# Editing an antibody Fv against parvalbumin alpha

The site on parvalbumin alpha from Raja clavata posed a problem of mixed chemistry. Charged glutamate, arginine and lysine side chains, which are costly to strip of water, lay beside alanine- and glycine-rich loops that offered little but methyl groups and backbone. The binder, an antibody Fv, had to accommodate both kinds of surface.

Target sequence: SSKITSILNPADITKALEQCAAGFHHTAFFKASGLSKKSDAELAEIFNVLDGDQSGYIEVEELKNFLKCFSDGARVLNDKETSNFLAAGDSDGDHKIGVDEFKSMAKMT

Starting design: VH: EVQLVQSGAEVKKPGESLKISCKGSGYNFTQYLLGWVRQMPGKGLEWMGYIYPGLGLKRYSEKFKVQVTISADKSISTAYLQWSSLKASDTAMYYCARAGAAGLDEDDPPVWGQGTLVTVSS VL: DIVMTQTPLSLSVTPGQPASISCRSSQSPEDFYGYPALHWYLQKPGQSPQLLIYEVSSRASGVPDRFSGSGSGTDFTLKISRVEAEDVGVYYCMQLQFMIMTFGQGTKVEIK

Computed backbone of the complex, before any changes:
Amino acid sequence: SSKITSILNPADITKALEQCAAGFHHTAFFKASGLSKKSDAELAEIFNVLDGDQSGYIEVEELKNFLKCFSDGARVLNDKETSNFLAAGDSDGDHKIGVDEFKSMAKMT
Amino acid sequence: EVQLVQSGAEVKKPGESLKISCKGSGYNFTQYLLGWVRQMPGKGLEWMGYIYPGLGLKRYSEKFKVQVTISADKSISTAYLQWSSLKASDTAMYYCARAGAAGLDEDDPPVWGQGTLVTVSS
Amino acid sequence: DIVMTQTPLSLSVTPGQPASISCRSSQSPEDFYGYPALHWYLQKPGQSPQLLIYEVSSRASGVPDRFSGSGSGTDFTLKISRVEAEDVGVYYCMQLQFMIMTFGQGTKVEIK
Repeated sequence: SSKITSILNPADITKALEQCAAGFHHTAFFKASGLSKKSDAELAEIFNVLDGDQSGYIEVEELKNFLKCFSDGARVLNDKETSNFLAAGDSDGDHKIGVDEFKSMAKMT
Repeated sequence: EVQLVQSGAEVKKPGESLKISCKGSGYNFTQYLLGWVRQMPGKGLEWMGYIYPGLGLKRYSEKFKVQVTISADKSISTAYLQWSSLKASDTAMYYCARAGAAGLDEDDPPVWGQGTLVTVSS
Repeated sequence: DIVMTQTPLSLSVTPGQPASISCRSSQSPEDFYGYPALHWYLQKPGQSPQLLIYEVSSRASGVPDRFSGSGSGTDFTLKISRVEAEDVGVYYCMQLQFMIMTFGQGTKVEIK
């Protein structure tokens, strides 16, 4: 939403969402959206928007709706996409992604 | 159960306009790309462009971008391909196709319409 | 611009014999997505194209195991271990790039 567009270029968001329409891979999205180039502080702000219940973690239900956080018209991730995304960020196996794991994922692109 | 149903065959004369349709059912129309593919008689498949209804985006192949208009009406889950002035060289079969989830989900494959034959002759 | 080149453009095969179709891309499909967006379609006479193989080697639902795909980089192959009468049609490789579909020229497979 507006917090996200204060950090990320709306044109880059649109391009990233378009490129992931037929298949999502987090590294491609992070690169195309510009997330991979953001500071730790900026990534933490994005994480806080993604963490809708402010639990400190992104859980499976929030991850399924990852793309919708960037545009209401974006699609929901399917189960395989969600599982792969979670596996890439869930270093301790608790089925959640914390802010440090999120930052690490963004920087590995 | 996911289906794309296209409008019926058309016989037209050069210079006439035409709008053919592709209605999607069994899925959330706004969440998927829907593309148009041309197949001239006896020839292969050519991508023409797509529309992404949820984001209001569309893209055209360079070959087709000045020849056709792609649009959609989300309220009736229908995409359109439109010519303002048909030429005899527009005679072809036209397919709509919904993109599947690439990569990992065999339960969400691409879906193709049945095709609309457009014949343009005097 | 990406060019997809299929060889041969036509095959005439004795029933029960194998068939092999090559597809060469001018640019690797993995360069765009980090996974291989290279797919194979079959268009039987009078029908819409049907997905046969996705992501180089994965069979679509309901596709018999006599169909297999392989390849990497820019070179890909579709094989039919034993051609049957129902396999007649035109086979296309397709590469997805930034949501653009690029098809090969097609390979017509016939029974002789």

All structures and outcomes here were model predictions, and experiments might show something different. Residues are numbered sequentially along each chain; the binder's carry a VH or VL label, and unlabelled ones belong to the target. Each candidate was made from the template, meaning the best design up to that point, and compared with it.

## Asparagine in place of VH Arg59

Introduced into the starting design, asparagine in place of VH Arg59 was a setback for predicted binding. The arginine, in CDR-H2, had formed a salt bridge with Glu18 on a target helix. Asparagine is shorter and uncharged, so losing that pairing was a likely cause, although the candidate could not be placed reliably on the target. The template kept its arginine.

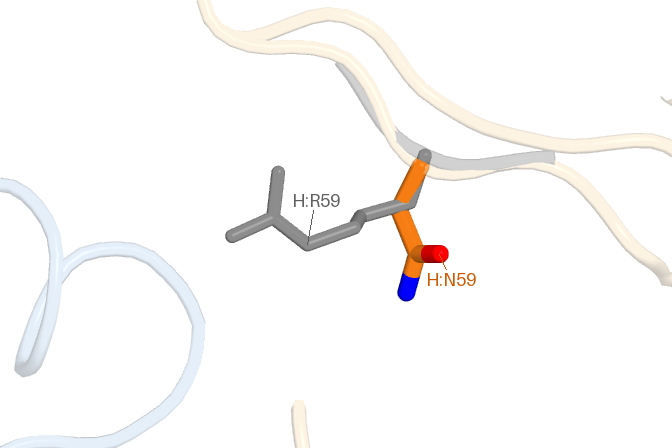
Asparagine (orange) in place of VH Arg59 (gray), with the old binder laid onto the new pose and no target residue (blue in other close-ups) near enough to draw. Only one of the repeated predictions is pictured each time, with dashes for its possible hydrogen bonds; the discussion ignores those that don't recur across predictions.

## Aspartate in place of VH Tyr52

Predicted affinity for the candidate with aspartate in place of VH Tyr52 went down sharply. This CDR-H2 tyrosine had rested against target Glu18 and Ala21. No dependable pose emerged, but the edit removed a broad ring and may have brought a negative charge too near the glutamate. It was dropped.

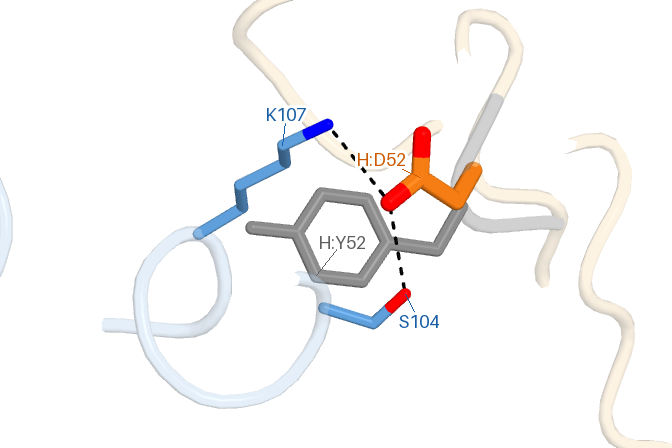
Aspartate in place of VH Tyr52, with target Ser104 and Lys107 and the old binder overlaid on the new pose.

## Lysine in place of VH Tyr50

Once lysine was introduced in place of VH Tyr50, the modelled interaction weakened. The tyrosine, also in CDR-H2, had both pressed against target Glu18 and hydrogen-bonded to it. Lysine could in principle pair with a glutamate, but a flexible charged chain was apparently a poor substitute for a rigid ring holding a hydroxyl in position. The candidate's pose was uncertain, and the tyrosine stayed.

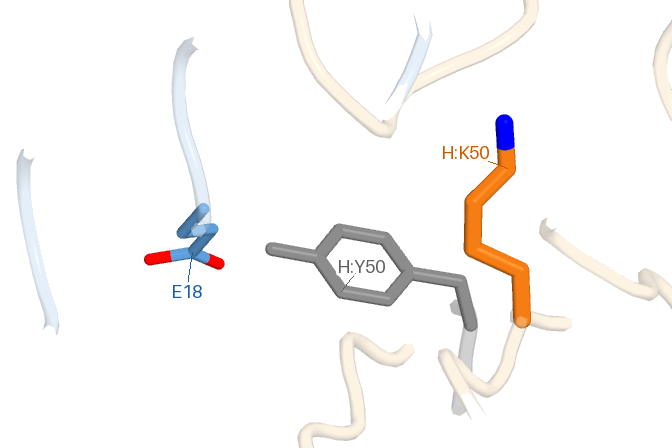
Lysine in place of VH Tyr50, shown with target Glu18.

## Aspartate in place of VH Ala102

Aspartate in place of VH Ala102 weakened predicted binding. The backbone of this CDR-H3 alanine had hydrogen-bonded to the backbone of target Ala22. Such a bond requires the chains to approach closely, which a larger, charged side chain may have hindered, though the modelled geometry was too doubtful to confirm it. The template was unchanged.

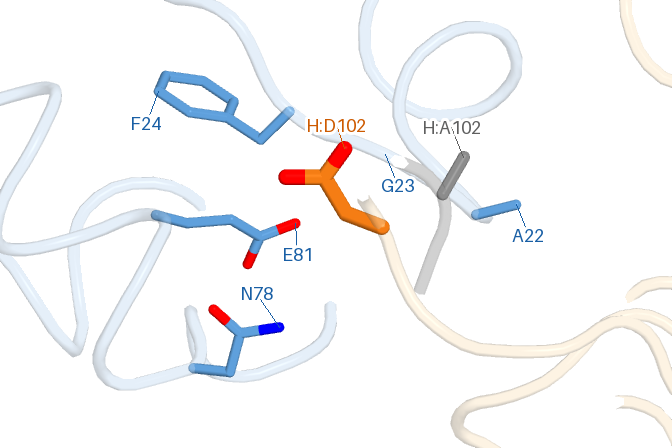
Aspartate in place of VH Ala102, shown with target Ala22, Gly23, Phe24, Asn78 and Glu81.

## Serine in place of VH Leu55

In this binder, serine in place of VH Leu55 was a major setback for computed binding. From CDR-H2, the leucine had touched both Leu17 on the target helix and Gly73 in a nearby loop. A small, polar serine probably could not fill that space or shield the target leucine from water. The candidate had no trustworthy pose and was set aside.

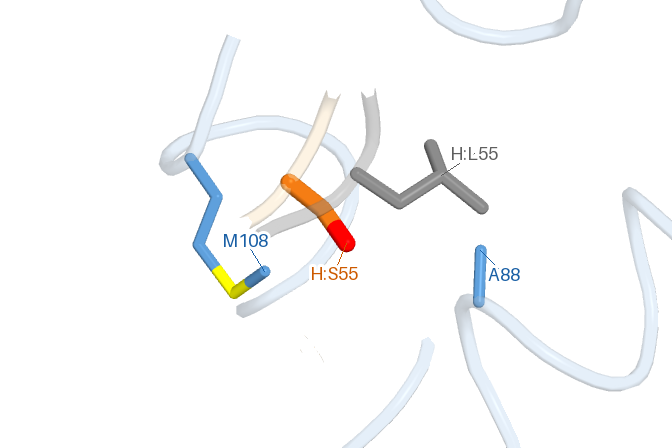
Serine in place of VH Leu55, with target Ala88 and Met108 and the old binder overlaid on the new pose.

## Asparagine in place of VH Gly54

Expected affinity fell steeply with asparagine in place of VH Gly54. The glycine, in CDR-H2, had only grazed target Gly73, and the candidate's position on the target was unresolved, so the contacts did not explain a loss this large. The starting design remained the template.

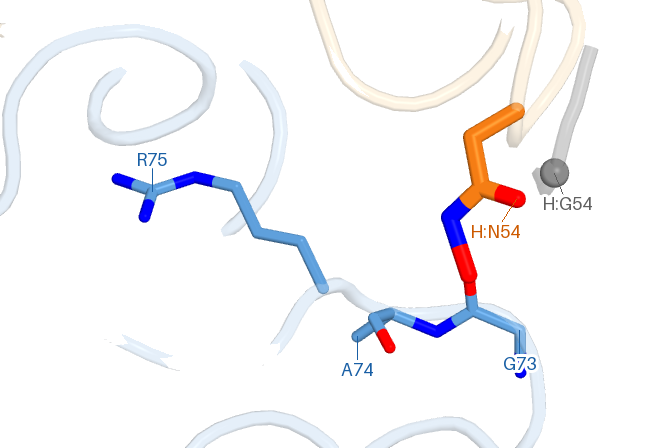
Asparagine in place of VH Gly54, shown with target Gly73, Ala74 and Arg75.

## Leucine in place of VH Asp105

With leucine in place of VH Asp105, the predicted interaction strengthened. The CDR-H3 aspartate had hydrogen-bonded to target Asn78, whereas the leucine made no lasting contact with the target. Its neighbour VH Leu104 now settled against Asn78, while VH Tyr52 lost touch with target Glu18 and VL Phe98 with target Gln19.

The benefit therefore seemed indirect. Removing a carboxylate may have lowered the cost of shedding water or let the loop sit more comfortably. This candidate became the template.

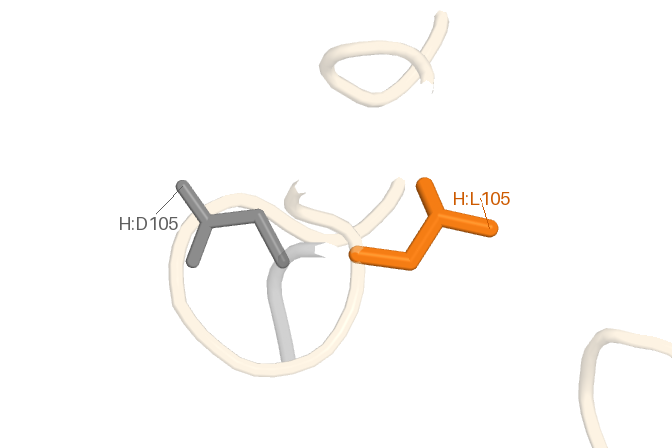
Leucine in place of VH Asp105, with the old binder overlaid on the new pose and no target residue near enough to draw.

## Aspartate in place of VH Tyr52, with VH Leu105 present

Aspartate in place of VH Tyr52 greatly weakened modelled binding on this template too. Here the tyrosine had lain against target Ala21 and hydrogen-bonded to the backbone of Arg75. The candidate again lacked a reliable pose, but a large loss in both backgrounds suggested that a short, acidic side chain was ill suited to this position. The edit was not kept.

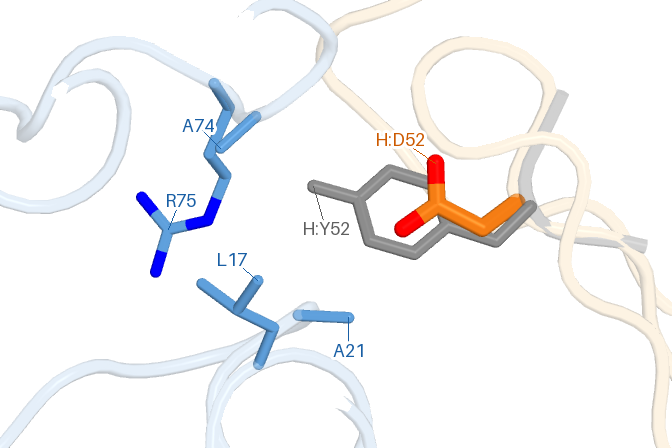
Aspartate in place of VH Tyr52, shown with target Leu17, Ala21, Ala74 and Arg75.

## Phenylalanine in place of VH Tyr52

Introduced into the same template, phenylalanine in place of VH Tyr52 set predicted binding back. The ring still met target Ala21 and also leaned on Arg75, but it had no hydroxyl to bond to that residue's backbone. Elsewhere, VH Gln31 reached target Val76, VH Leu104 shifted from Asn78 to Lys80 and Glu81, and VL Met99 parted from Ala21.

The loss was milder than with aspartate, which suggested that the ring supplied part of tyrosine's value and the hydroxyl added to it. Tyrosine was retained.

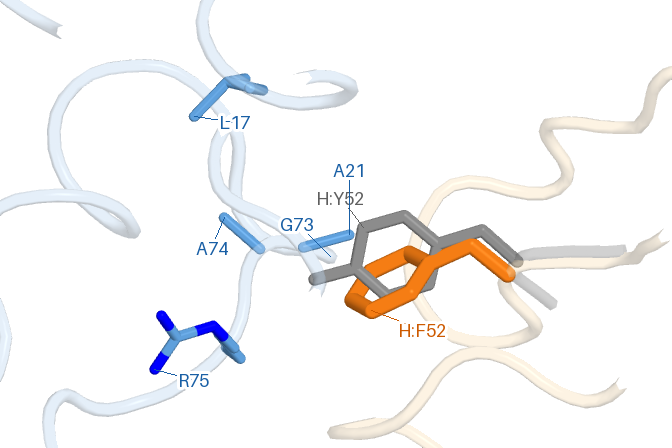
Phenylalanine in place of VH Tyr52, shown with target Leu17, Ala21, Gly73, Ala74 and Arg75.

## Threonine in place of VL Met99

Predicted affinity for the candidate with threonine in place of VL Met99 went up slightly. The CDR-L3 methionine had spread across target Glu18, Gln19, Ala21 and Ala22, while threonine merely brushed Glu18 and Ala21. Meanwhile VL Phe98 regained its contact with target Gln19, and VH Leu104 met Lys80. A shorter side chain may have allowed other residues to seat more closely, offsetting its own lost packing. The edit was carried forward alongside VH Leu105.

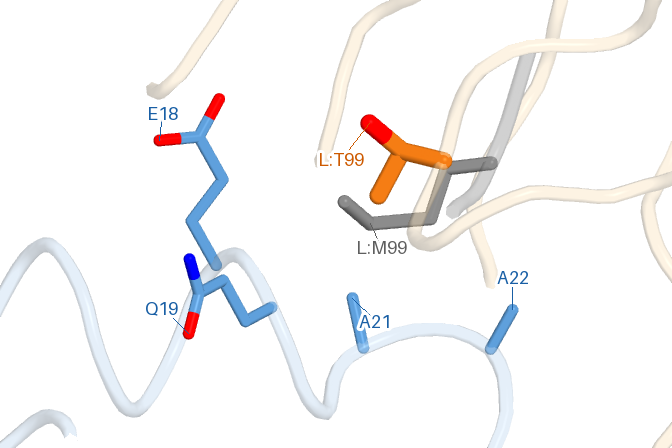
Threonine in place of VL Met99, shown with target Glu18, Gln19, Ala21 and Ala22.

## Tryptophan in place of VL Tyr33

Once tryptophan stood in place of VL Tyr33, the computed interaction persisted at about the same strength. The CDR-L1 tyrosine had rested on target Gly23. Tryptophan covered Gly23 and Phe24 and hydrogen-bonded to the backbone of Gln19 and Gly23, while VL Thr99 closed in on target Glu18.

However, VH Tyr52 lost its bond to the Arg75 backbone, and VH Leu104 drew away from Lys80. Gains and losses may have cancelled, and the template stayed as it was.

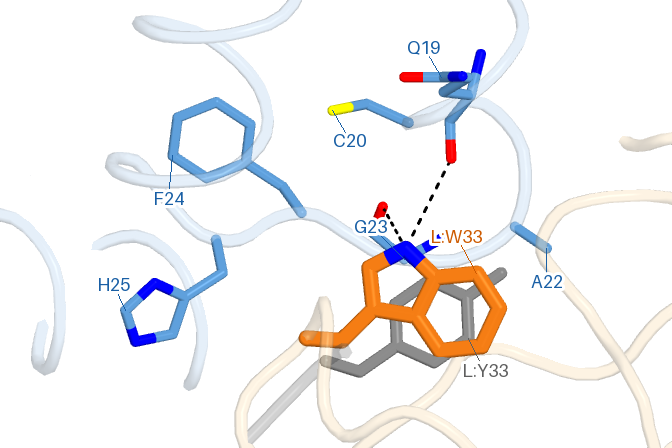
Tryptophan in place of VL Tyr33, shown with target Gln19, Cys20, Ala22, Gly23, Phe24 and His25.

## Arginine in place of VH Ala101

Arginine in place of VH Ala101 improved predicted binding. The CDR-H3 alanine had scarcely reached target Asn78. The much longer arginine hydrogen-bonded to the backbone of target Ala21 and lay against Arg75, although this brought positive charges close together and VH Tyr52 lost its bond to the Arg75 backbone.

Arginine is a good hydrogen-bond donor to exposed carbonyls, and its flat guanidinium group can lie against another despite their like charge. The new contacts plausibly outweighed the costs. This candidate became the template.

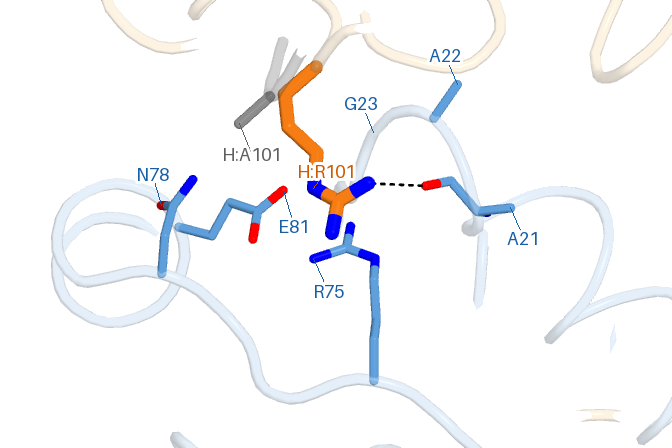
Arginine in place of VH Ala101, shown with target Ala21, Ala22, Gly23, Arg75, Asn78 and Glu81.

## Phenylalanine in place of VL Tyr33

Brought into this template, phenylalanine in place of VL Tyr33 was a roughly neutral change for modelled binding. By now the tyrosine was hydrogen-bonded to the backbone of target Gln19 and lay along Gln19, Gly23 and Phe24. Phenylalanine gave up that bond and sat on Ala22 and Gly23. Together with the tryptophan result, this suggested that the target loop accepted different aromatic rings with little regard for their hydrogen bonds. Tyrosine stayed.

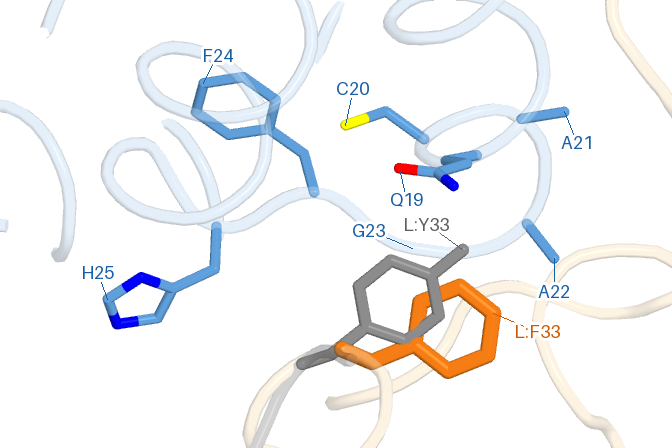
Phenylalanine in place of VL Tyr33, shown with the target stretch from Gln19 to His25.

## Valine in place of VL Phe32

Expected affinity stayed about the same with valine in place of VL Phe32. This CDR-L1 position lay at the rim of the interface, where phenylalanine had skimmed target Ala28 and valine skimmed His25. VH Tyr52 recovered its bond to the Arg75 backbone and VL Tyr35 met target Lys80, while VL Tyr33 left Phe24. Neither side chain at the edited position appeared to contribute much, and the edit was not adopted.

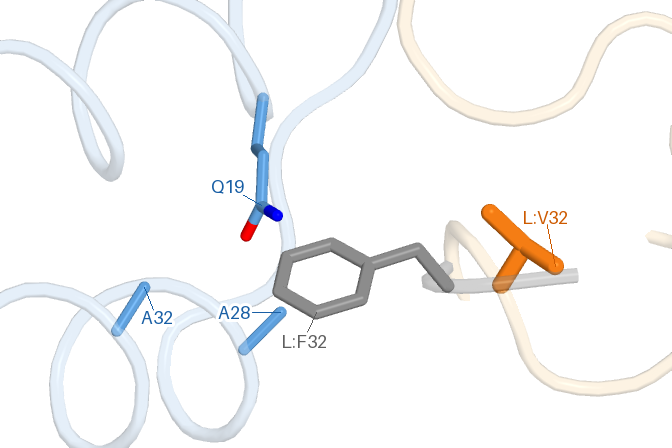
Valine in place of VL Phe32, shown with target Gln19, Ala28 and Ala32.

## Arginine in place of VH Leu57

Once arginine was introduced in place of VH Leu57, the predicted interaction weakened greatly. The CDR-H2 leucine had nestled against Thr14 and Glu18 on the target helix. Arginine kept those contacts and added a salt bridge to Glu18, and VL Tyr35 gained packing and a hydrogen bond with target Lys80.

The contacts alone did not explain the loss. One possibility was that Glu18, already served by VH Tyr50 and VH Arg59, could not repay the cost of confining another positive charge beside it. Leucine was retained.

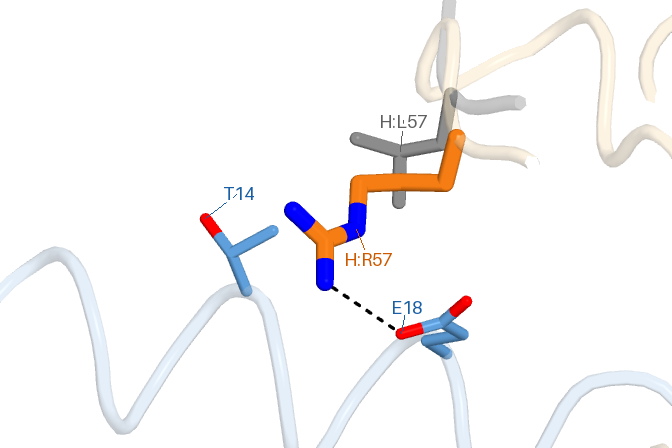
Arginine in place of VH Leu57, shown with target Thr14 and Glu18.

## Asparagine in place of VH Gly54, on the edited template

Asparagine in place of VH Gly54 had essentially no effect on computed binding this time. Where glycine had made glancing contact with target Gly73, asparagine hydrogen-bonded to its backbone. VH Leu55 traded Gly73 for Glu18, VH Arg101 reached Ala22, VL Tyr35 bonded to Lys80, and VL Tyr33 lost Phe24.

The same edit had caused a large predicted loss in the starting design, so its effect seemed to depend on the rest of the binder, though no single intervening edit could be credited. The template kept glycine.

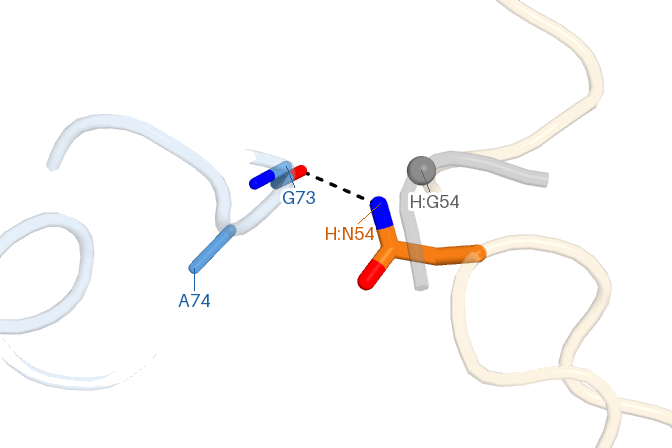
Asparagine in place of VH Gly54, shown with target Gly73 and Ala74.

## Lysine in place of VH Leu55

Introduced into the template, lysine in place of VH Leu55 was a severe setback for predicted binding. The leucine had fitted against target Leu17, Gly73 and Ala74, a patch with no acidic side chain to welcome lysine's charge. No reliable pose was found, but with both small serine and long lysine faring badly, nonpolar bulk was the likeliest requirement. The edit was discarded.

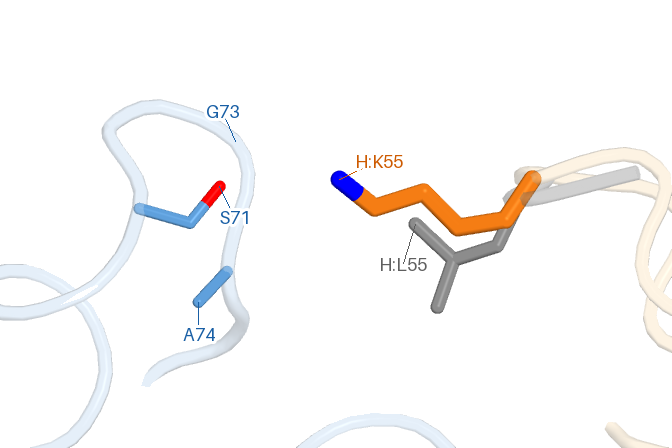
Lysine in place of VH Leu55, with target Ser71, Gly73 and Ala74 and the old binder overlaid on the new pose.

## Asparagine in place of VH Leu57

Modelled affinity for the candidate with asparagine in place of VH Leu57 went down. Asparagine only just reached target Thr14 and Glu18, against which leucine had sat snugly. VH Tyr52 regained its bond to the Arg75 backbone and VL Tyr35 engaged Lys80, while VL Tyr33 slipped off Phe24. Read alongside the arginine result, the loss pointed to a preference for a nonpolar side chain against the hydrocarbon parts of that threonine and glutamate. The template kept leucine.

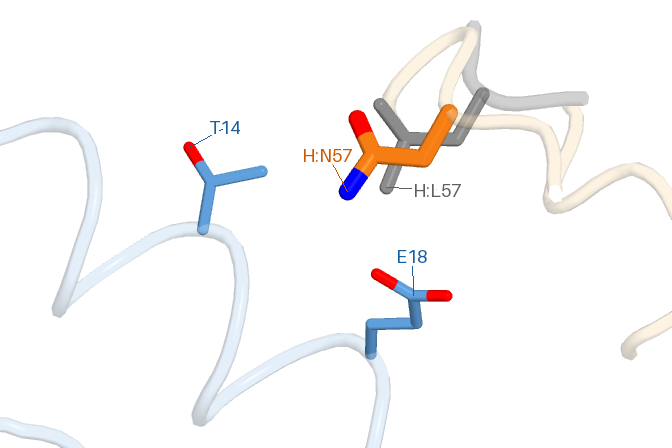
Asparagine in place of VH Leu57, shown with target Thr14 and Glu18.

## The design with VH Arg101, VH Leu105 and VL Thr99

The best design overall carried leucine in place of VH Asp105, threonine in place of VL Met99 and arginine in place of VH Ala101. It was predicted to bind far better than the starting design, and its interface was modelled with moderate confidence.

Final design: VH: EVQLVQSGAEVKKPGESLKISCKGSGYNFTQYLLGWVRQMPGKGLEWMGYIYPGLGLKRYSEKFKVQVTISADKSISTAYLQWSSLKASDTAMYYCARAGRAGLLEDDPPVWGQGTLVTVSS VL: DIVMTQTPLSLSVTPGQPASISCRSSQSPEDFYGYPALHWYLQKPGQSPQLLIYEVSSRASGVPDRFSGSGSGTDFTLKISRVEAEDVGVYYCMQLQFTIMTFGQGTKVEIK

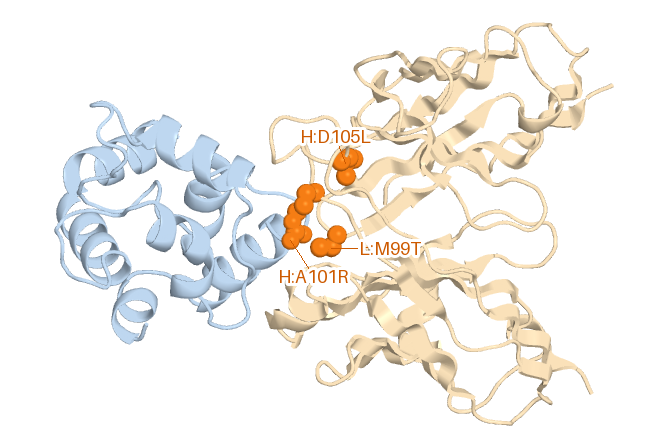
The whole final complex, with the target pale blue, the binder pale orange and the side chains that differ from the start as orange spheres.

## What the predictions favoured

CDR-H2 appeared to carry much of the interface. The predictions favoured VH Tyr50 and VH Arg59 as hydrogen-bond and charge partners for target Glu18, and the ring of VH Tyr52, with its hydroxyl intact, against Ala21. They also favoured nonpolar bulk at VH Leu55, facing target Leu17, Gly73 and Ala74, and at VH Leu57, facing Thr14 and Glu18.

In CDR-H3, they favoured hydrogen bonds to the backbone of target Ala21 and Ala22, made by the long side chain of VH Arg101 and the main chain of the small VH Ala102. Uncharged VH Leu105 was preferred to aspartate even without a steady contact of its own. The VL positions tested were more permissive, with a slight preference for the compact VL Thr99, room for any of the aromatic rings tried at VL Tyr33, and tolerance of valine in place of VL Phe32.

The predictions argued against aspartate in place of VH Tyr52 or VH Ala102, and against polar or charged replacements for the CDR-H2 leucines. Extra positive charge near target Glu18 was also disfavoured, even when it formed a new salt bridge.